# Antibody Fv replacements against a Flavobacteriales T9SS C-terminal target domain-containing protein

Target sequence: MFCRVDLSIYPNPVFEFLHVSVSNDVIGESYQIVNQLGQVVLTGKIDNKNLILDLANIEKGIYILEVQTVKKELFKIL

Starting Fv, numbered sequentially along each chain: VH: QVKLVQSGAEVKKPGASVKVSCKASGYPFTSLMLAWVRQAPGQGLEWIGEIRISKDKTNYAQKFQGRATMTADTSTSTVYMELSSLRSEDTAVYYCARVDLSRLNFDVWGQGTTVTVSS VL: DIQMTQSPSSLSASVGDRVTITCQASQDIEDLLNWYQQKPGKAPKLLIYYGDSLQSGVPSRFSGSGSGTDYTFTISSLQPEDIATYYCQQFFGSRRTFGGGTKVEIK

Predicted starting complex, target first:
């Protein structure tokens, strides 16, 4: 039985570490971070209900975190 | 595998400073974030602060702001923590630890350095 | 800063007993809660991260649970080698804080 996909992120805005909380039913799925030009700047797999994204090497700006291409969260890197 | 080796025991008088070292090996040094945690005799663990080496960025507990200074030397793969204006209550074992940047915990610890502050 | 209230400060139990330690945060820490074991004269060792995730190589008798402000650490069947002090620690705030510790002894 599928649970609803819940996706939350913090802090927003973020300096270095973006905390991502997801429902258990997306473990094993991919995520991506997309910039304002639609370019993918980071990808990975979700291997835990809690995920830490180290953004230290990503330029400042506005980004979208995408999970399963239908769950999206807008956030700002300072 | 990351390994953290700390400098030896120190005995200091009140008002002096102490500088404890933590040498890292087994991982690219500039990719590390290292924390310092102390433990007074019979007491619990107390976070002092941390340094993100690639950014040369430090973050200190409020209690230690202005007294603790953390620096990194990439040529020796060593982080230093200096504590000034020592008091008897600074007597403790001082640990360095690696921050696991993917899970945000302290997963590798140094052996500890005993600092004794007495007159 | 986020205060971590850990209880009890000490306990005594028999081999095979179930041991429970609690940790309460002064605000929601969103599961960013770690548990450490420290044996006398040794550095702390990570057991549990993210409130309930078992660190690699840690025996399955250790577990964590909870959410929000209230977290629980459990040893399902206490062993002689589990004599230690246990600490919770939050990584949610901008500054890390530890609970006061729980000393576990065998009767």

All structures and binding outcomes here are computed predictions, not measurements.

## Heavy-chain L101K

Heavy-chain Leu101, in CDR-H3, rests against target Phe17. It seems from the prediction that the L101K variant binds more strongly than the starting design, and it becomes the best design so far.

Lys101 keeps the Phe17 contact, and heavy-chain Arg52 now also touches target Ala56. Lysine's long hydrocarbon stem can probably stand in for leucine against the ring, though these contacts do not fully explain the gain.

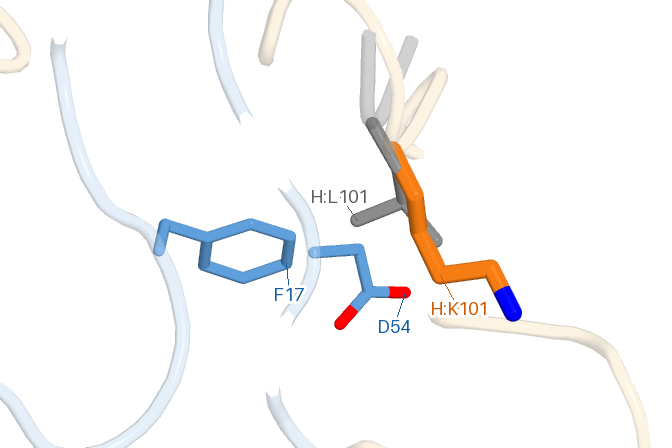
Heavy-chain L101K with target Phe17 and Asp54, showing the old side chain in gray, the new one in orange and target residues in blue. In every panel, a dashed line is a polar contact in that particular model; the discussion ignores those that don't recur across predictions.

## Light-chain Y50F

Light-chain Tyr50, in CDR-L2, lies against target Asn48, Asn50 and Ile52. Carrying Y50F, the binder is predicted to bind far better than the best design so far, and the replacement is kept.

Phe50 touches the same three residues. The two side chains differ only by a hydroxyl, which may have to shed water here without gaining a hydrogen bond in return.

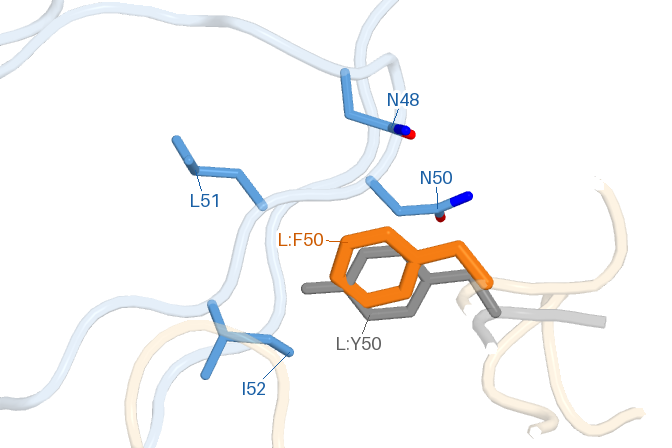
Light-chain Y50F with target Asn48, Asn50, Leu51 and Ile52.

## Heavy-chain M33F + R52K and light-chain D52Q

Heavy-chain Met33 contacts target Phe17, while heavy-chain Arg52 forms salt bridges with target Glu16 and Asp54 and touches Ala56. Light-chain Asp52 pairs with target Lys49. With these replacements, the binder is expected to bind far less avidly, so they are dropped.

The model cannot place this variant reliably, leaving no new contacts to interpret. Added bulk, a shorter basic side chain and a lost negative charge could each contribute.

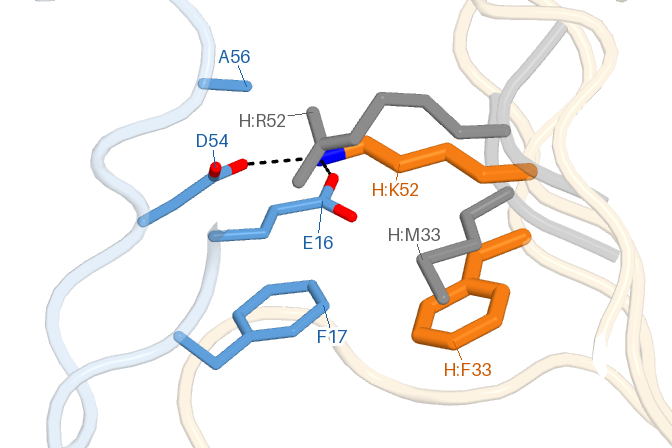
Heavy-chain R52K + M33F with target Glu16, Phe17, Asp54 and Ala56.

## Light-chain S53N

Light-chain Ser53, in CDR-L2, hydrogen-bonds to target Asn48. The S53N variant seems, as modelled, to bind about as strongly as the best design so far, so serine stays.

Asn53 bonds to the same partner, suggesting that either small polar side chain serves.

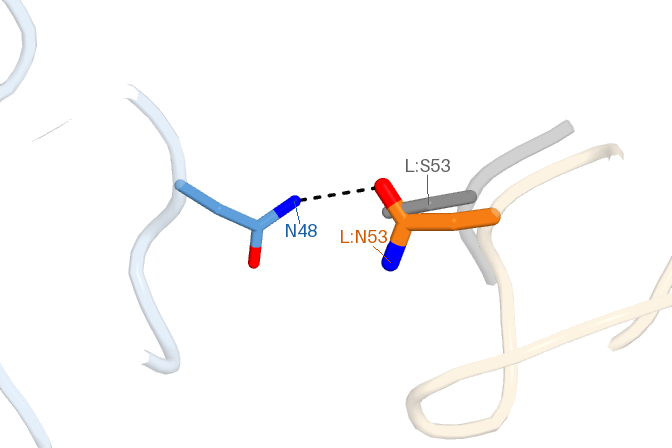
Light-chain S53N with target Asn48.

## Heavy-chain K101P + S102R + L104M

In CDR-H3, Lys101 contacts target Phe17, Ser102 grazes target Ile52, and Leu104 sits against both. Carrying these replacements, the binder is predicted to bind far worse than the best design so far, and none is kept.

The new residues touch the same partners, but heavy-chain Arg52 loses its packing against target Glu16 and Ala56. Proline restricts the backbone and might reshape the loop, although its effect cannot be separated from the other two.

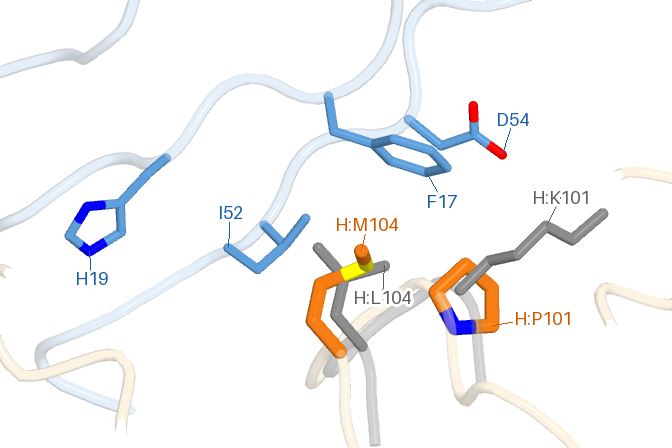
Heavy-chain L104M + K101P with target Phe17, His19, Ile52 and Asp54.

## Heavy-chain S102T and light-chain F50L + F91L

Heavy-chain Ser102 and light-chain Phe91 only brush target Ile52, whereas light-chain Phe50 covers target Asn48, Asn50 and Ile52. With this combination, the binder is expected to bind less avidly, and the variant is set aside.

Leu50 reaches only Asn50. Thr102 still brushes Ile52, Leu91 grazes target His19, and heavy-chain Lys55 loses its packing against target Ala56. Losing the broad ring at light-chain position 50 is a plausible cause, but is not tested alone.

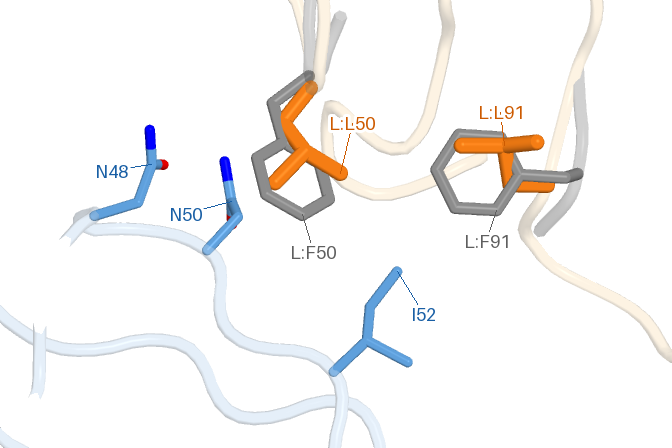
Light-chain F50L + F91L with target Asn48, Asn50 and Ile52.

## Light-chain F92V

Light-chain Phe92, in CDR-L3, leans on target Tyr10. It seems that the F92V variant has about the same predicted affinity as the best design so far, which keeps phenylalanine.

Val92 hardly reaches Tyr10, so this ring contact probably contributes little. A visible contact is not necessarily an important one.

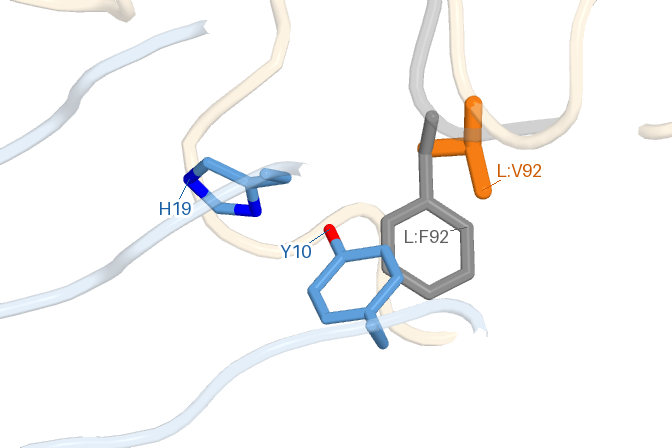
Light-chain F92V with target Tyr10 and His19.

## Heavy-chain F106Y and light-chain E30R + F91A

Heavy-chain Phe106 has no stable contact with the target. Light-chain Glu30, in CDR-L1, grazes target Asn50, and light-chain Phe91 grazes target Ile52. Carrying these replacements, the binder is predicted to bind better than the best design so far, and all three go forward.

Arg30 hydrogen-bonds to target Ser8, His19 and Ser21 and lies against Tyr10 and His19. Neither Tyr106 nor Ala91 holds a steady target contact. Elsewhere, heavy-chain Lys101 gains a salt bridge with target Asp54, and light-chain Leu32 gains contact with Ile52.

Arginine's reach and multiple hydrogen-bond donors plausibly suit this polar strand surface. The other two replacements could help indirectly, however, so the credit belongs to the set.

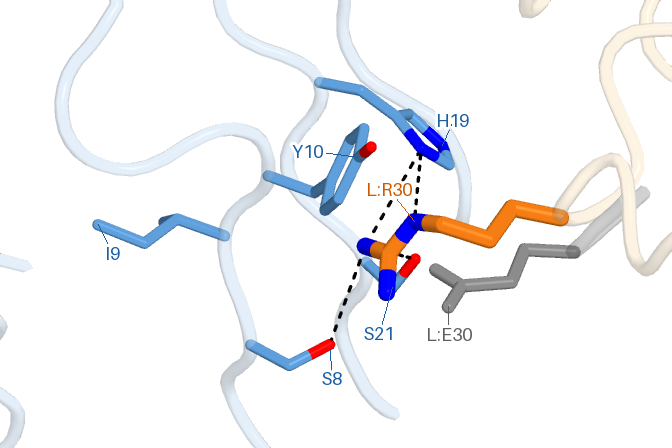
Light-chain E30R with target Ser8, Ile9, Tyr10, His19 and Ser21.

## Heavy-chain K101H and light-chain L32T + Y49H

Heavy-chain Lys101 now engages both target Phe17 and Asp54. Light-chain Leu32 rests on target His19 and Ile52, and light-chain framework residue Tyr49 brushes target Asn48. With these replacements, the binder is expected to bind far less avidly, and they are discarded.

His101 touches and hydrogen-bonds to Asp54 but gives up the salt bridge and Phe17. Thr32 only skims its partners, and His49 has no lasting contact. Light-chain Arg30 loses target His19, and heavy-chain Arg52 loses its packing on target Glu16. New contacts appear, including a hydrogen bond from light-chain Asp31 to target Asn50, but apparently cannot offset the losses.

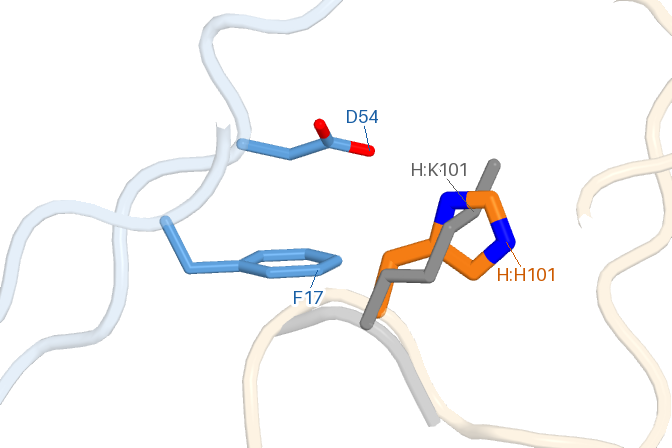
Heavy-chain K101H with target Phe17 and Asp54.

## Light-chain F50Y

Light-chain Phe50 still covers target Asn48, Asn50 and Ile52. It seems from the model that the F50Y variant binds less strongly than the best design so far, so phenylalanine stays.

Tyr50 again makes the same contacts. Phenylalanine is now preferred in two backgrounds, supporting the inference that the hydroxyl is a burden here.

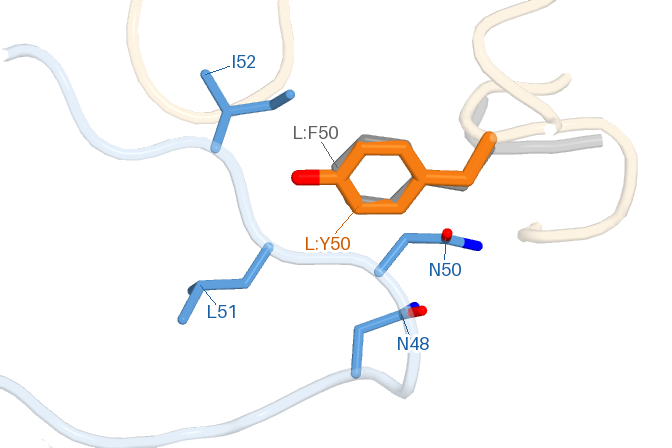
Light-chain F50Y with target Asn48, Asn50, Leu51 and Ile52.

## Heavy-chain K55V + S102K and light-chain S53H

Heavy-chain Lys55, in CDR-H2, hydrogen-bonds to the backbone of target Ala56. Heavy-chain Ser102 grazes target Ile52, and light-chain Ser53 bonds to target Asn48. Carrying these replacements, the binder is predicted to bind far worse than the best design so far, and none is retained.

Val55, with no side-chain donor, loses its bond and merely brushes target Asn57. Lys102 and His53 keep the old contacts. Heavy-chain Lys57 also loses a salt bridge with target Glu16, and light-chain Arg30 loses target His19. The penalty may therefore be spread across both chains.

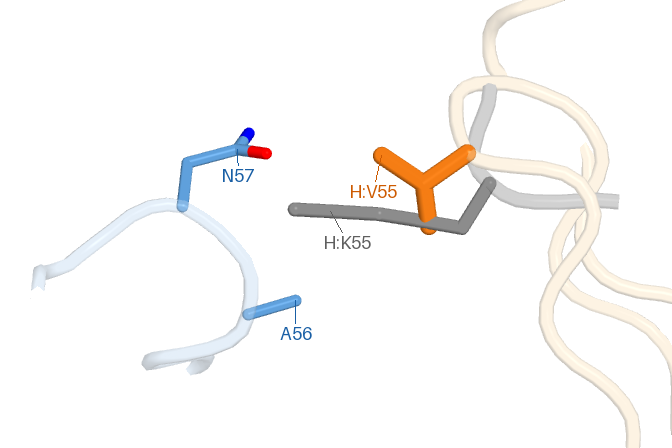
Heavy-chain K55V with target Ala56 and Asn57.

## Heavy-chain R52S and light-chain R30K + S53N

Heavy-chain Arg52 bridges target Glu16 and Asp54, light-chain Arg30 engages target Ser8, Tyr10, His19 and Ser21, and light-chain Ser53 bonds to target Asn48. With this combination, the binder is expected to bind far less avidly, and the variant is dropped.

Ser52 loses both salt bridges, and Lys30 keeps only Tyr10. Asn53 preserves its bond and made little difference alone earlier, so the loss of one or both arginines is the likelier cause.

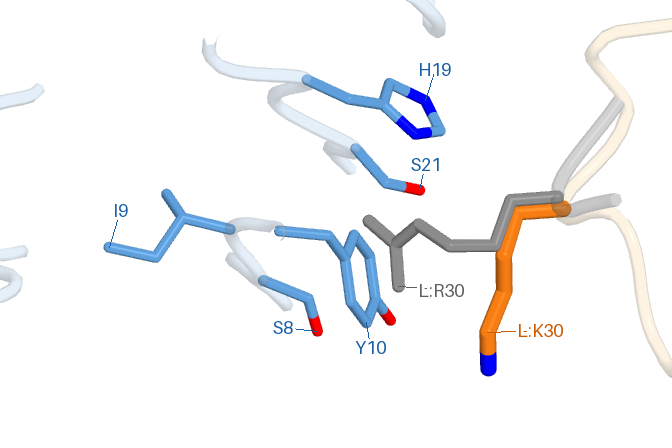
Light-chain R30K with target Ser8, Ile9, Tyr10, His19 and Ser21.

## Heavy-chain R103K

Heavy-chain Arg103, in CDR-H3, lightly touches target Asp47 and Ile52. The R103K variant seems, as computed, to bind about as strongly as the best design so far, which is unchanged.

Lys103 grazes only Ile52, and light-chain Asp31 loses a salt bridge with target Lys49. Neither lost contact appears to matter much.

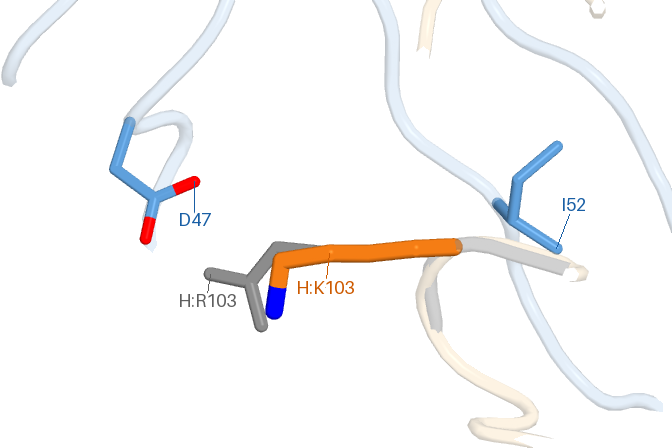
Heavy-chain R103K with target Asp47 and Ile52.

## Light-chain D31N

Light-chain Asp31, in CDR-L1, pairs with target Lys49. Carrying D31N, the binder is predicted to bind like the best design so far, and aspartate stays.

Neutral Asn31 gives up the salt bridge and just brushes target Asn50. The bridge may be dispensable because light-chain Asp52 also pairs with Lys49.

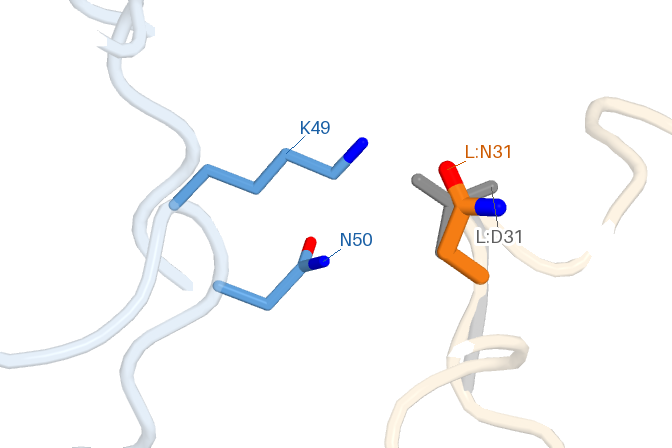
Light-chain D31N with target Lys49 and Asn50.

## Heavy-chain R52K

Heavy-chain Arg52, in CDR-H2, forms salt bridges with target Glu16 and Asp54 and lies against Glu16 and Ala56. With R52K alone, the binder is expected to bind less avidly, so arginine stays.

Lys52 keeps both salt bridges but loses the packing, and heavy-chain Lys55 loses its bond to the Ala56 backbone. Charge alone appears insufficient: arginine's flat guanidinium group probably supplies a useful shape too.

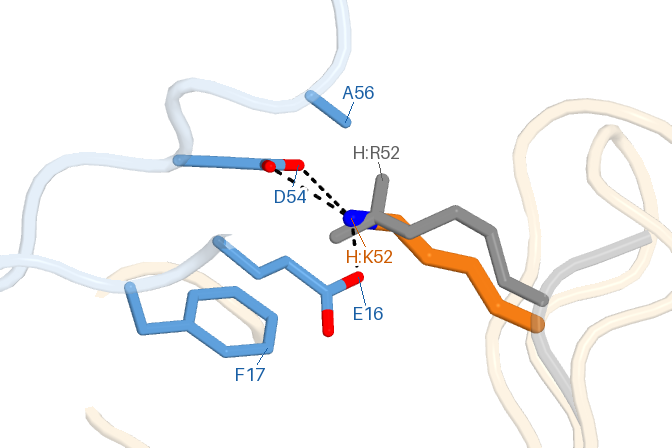
Heavy-chain R52K with target Glu16, Phe17, Asp54 and Ala56.

## The best design overall

The best design carries heavy-chain L101K + F106Y and light-chain E30R + Y50F + F91A. It is predicted to bind far better than the start, with a confidently modelled interface.

Final Fv: VH: QVKLVQSGAEVKKPGASVKVSCKASGYPFTSLMLAWVRQAPGQGLEWIGEIRISKDKTNYAQKFQGRATMTADTSTSTVYMELSSLRSEDTAVYYCARVDKSRLNYDVWGQGTTVTVSS VL: DIQMTQSPSSLSASVGDRVTITCQASQDIRDLLNWYQQKPGKAPKLLIYFGDSLQSGVPSRFSGSGSGTDYTFTISSLQPEDIATYYCQQAFGSRRTFGGGTKVEIK

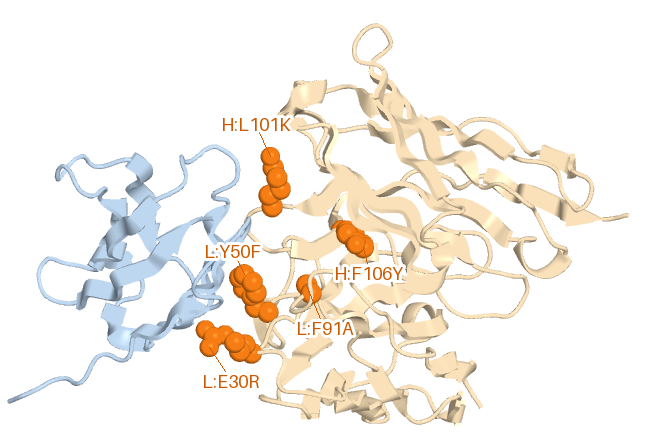
The whole final complex, with the target in pale blue, the binder in pale orange and side chains that differ from the start as orange spheres.

## What this target wants from a binder

At target Glu16 and Asp54, the predictions favor long basic side chains: arginine at heavy-chain 52, supported by heavy-chain Lys57 and Lys101. Heavy-chain Lys55 adds a hydrogen bond to the target's Ala56 backbone. Target Phe17 and Ile52 take nonpolar packing, supplied by heavy-chain Met33, Leu104 and the stem of Lys101, together with light-chain Leu32.

Against target Asn48, Asn50 and Ile52, the clearest preference is phenylalanine at light-chain 50. Arginine at light-chain 30 appears to suit target Ser8, Tyr10, His19 and Ser21, though it is only tested in combination. Light-chain Ser53 and Asp52 offer polar partners to target Asn48 and Lys49. Light-chain positions 31, 53 and 92 and heavy-chain 103 each tolerate the single replacement tried.

The predictions argue against tyrosine at light-chain 50 and lysine at heavy-chain 52. Less certainly, because the evidence comes from combined replacements, they discourage shortening light-chain Arg30, Leu32 or Phe50, removing the charge at heavy-chain 52 or 55, and placing proline or histidine at heavy-chain 101.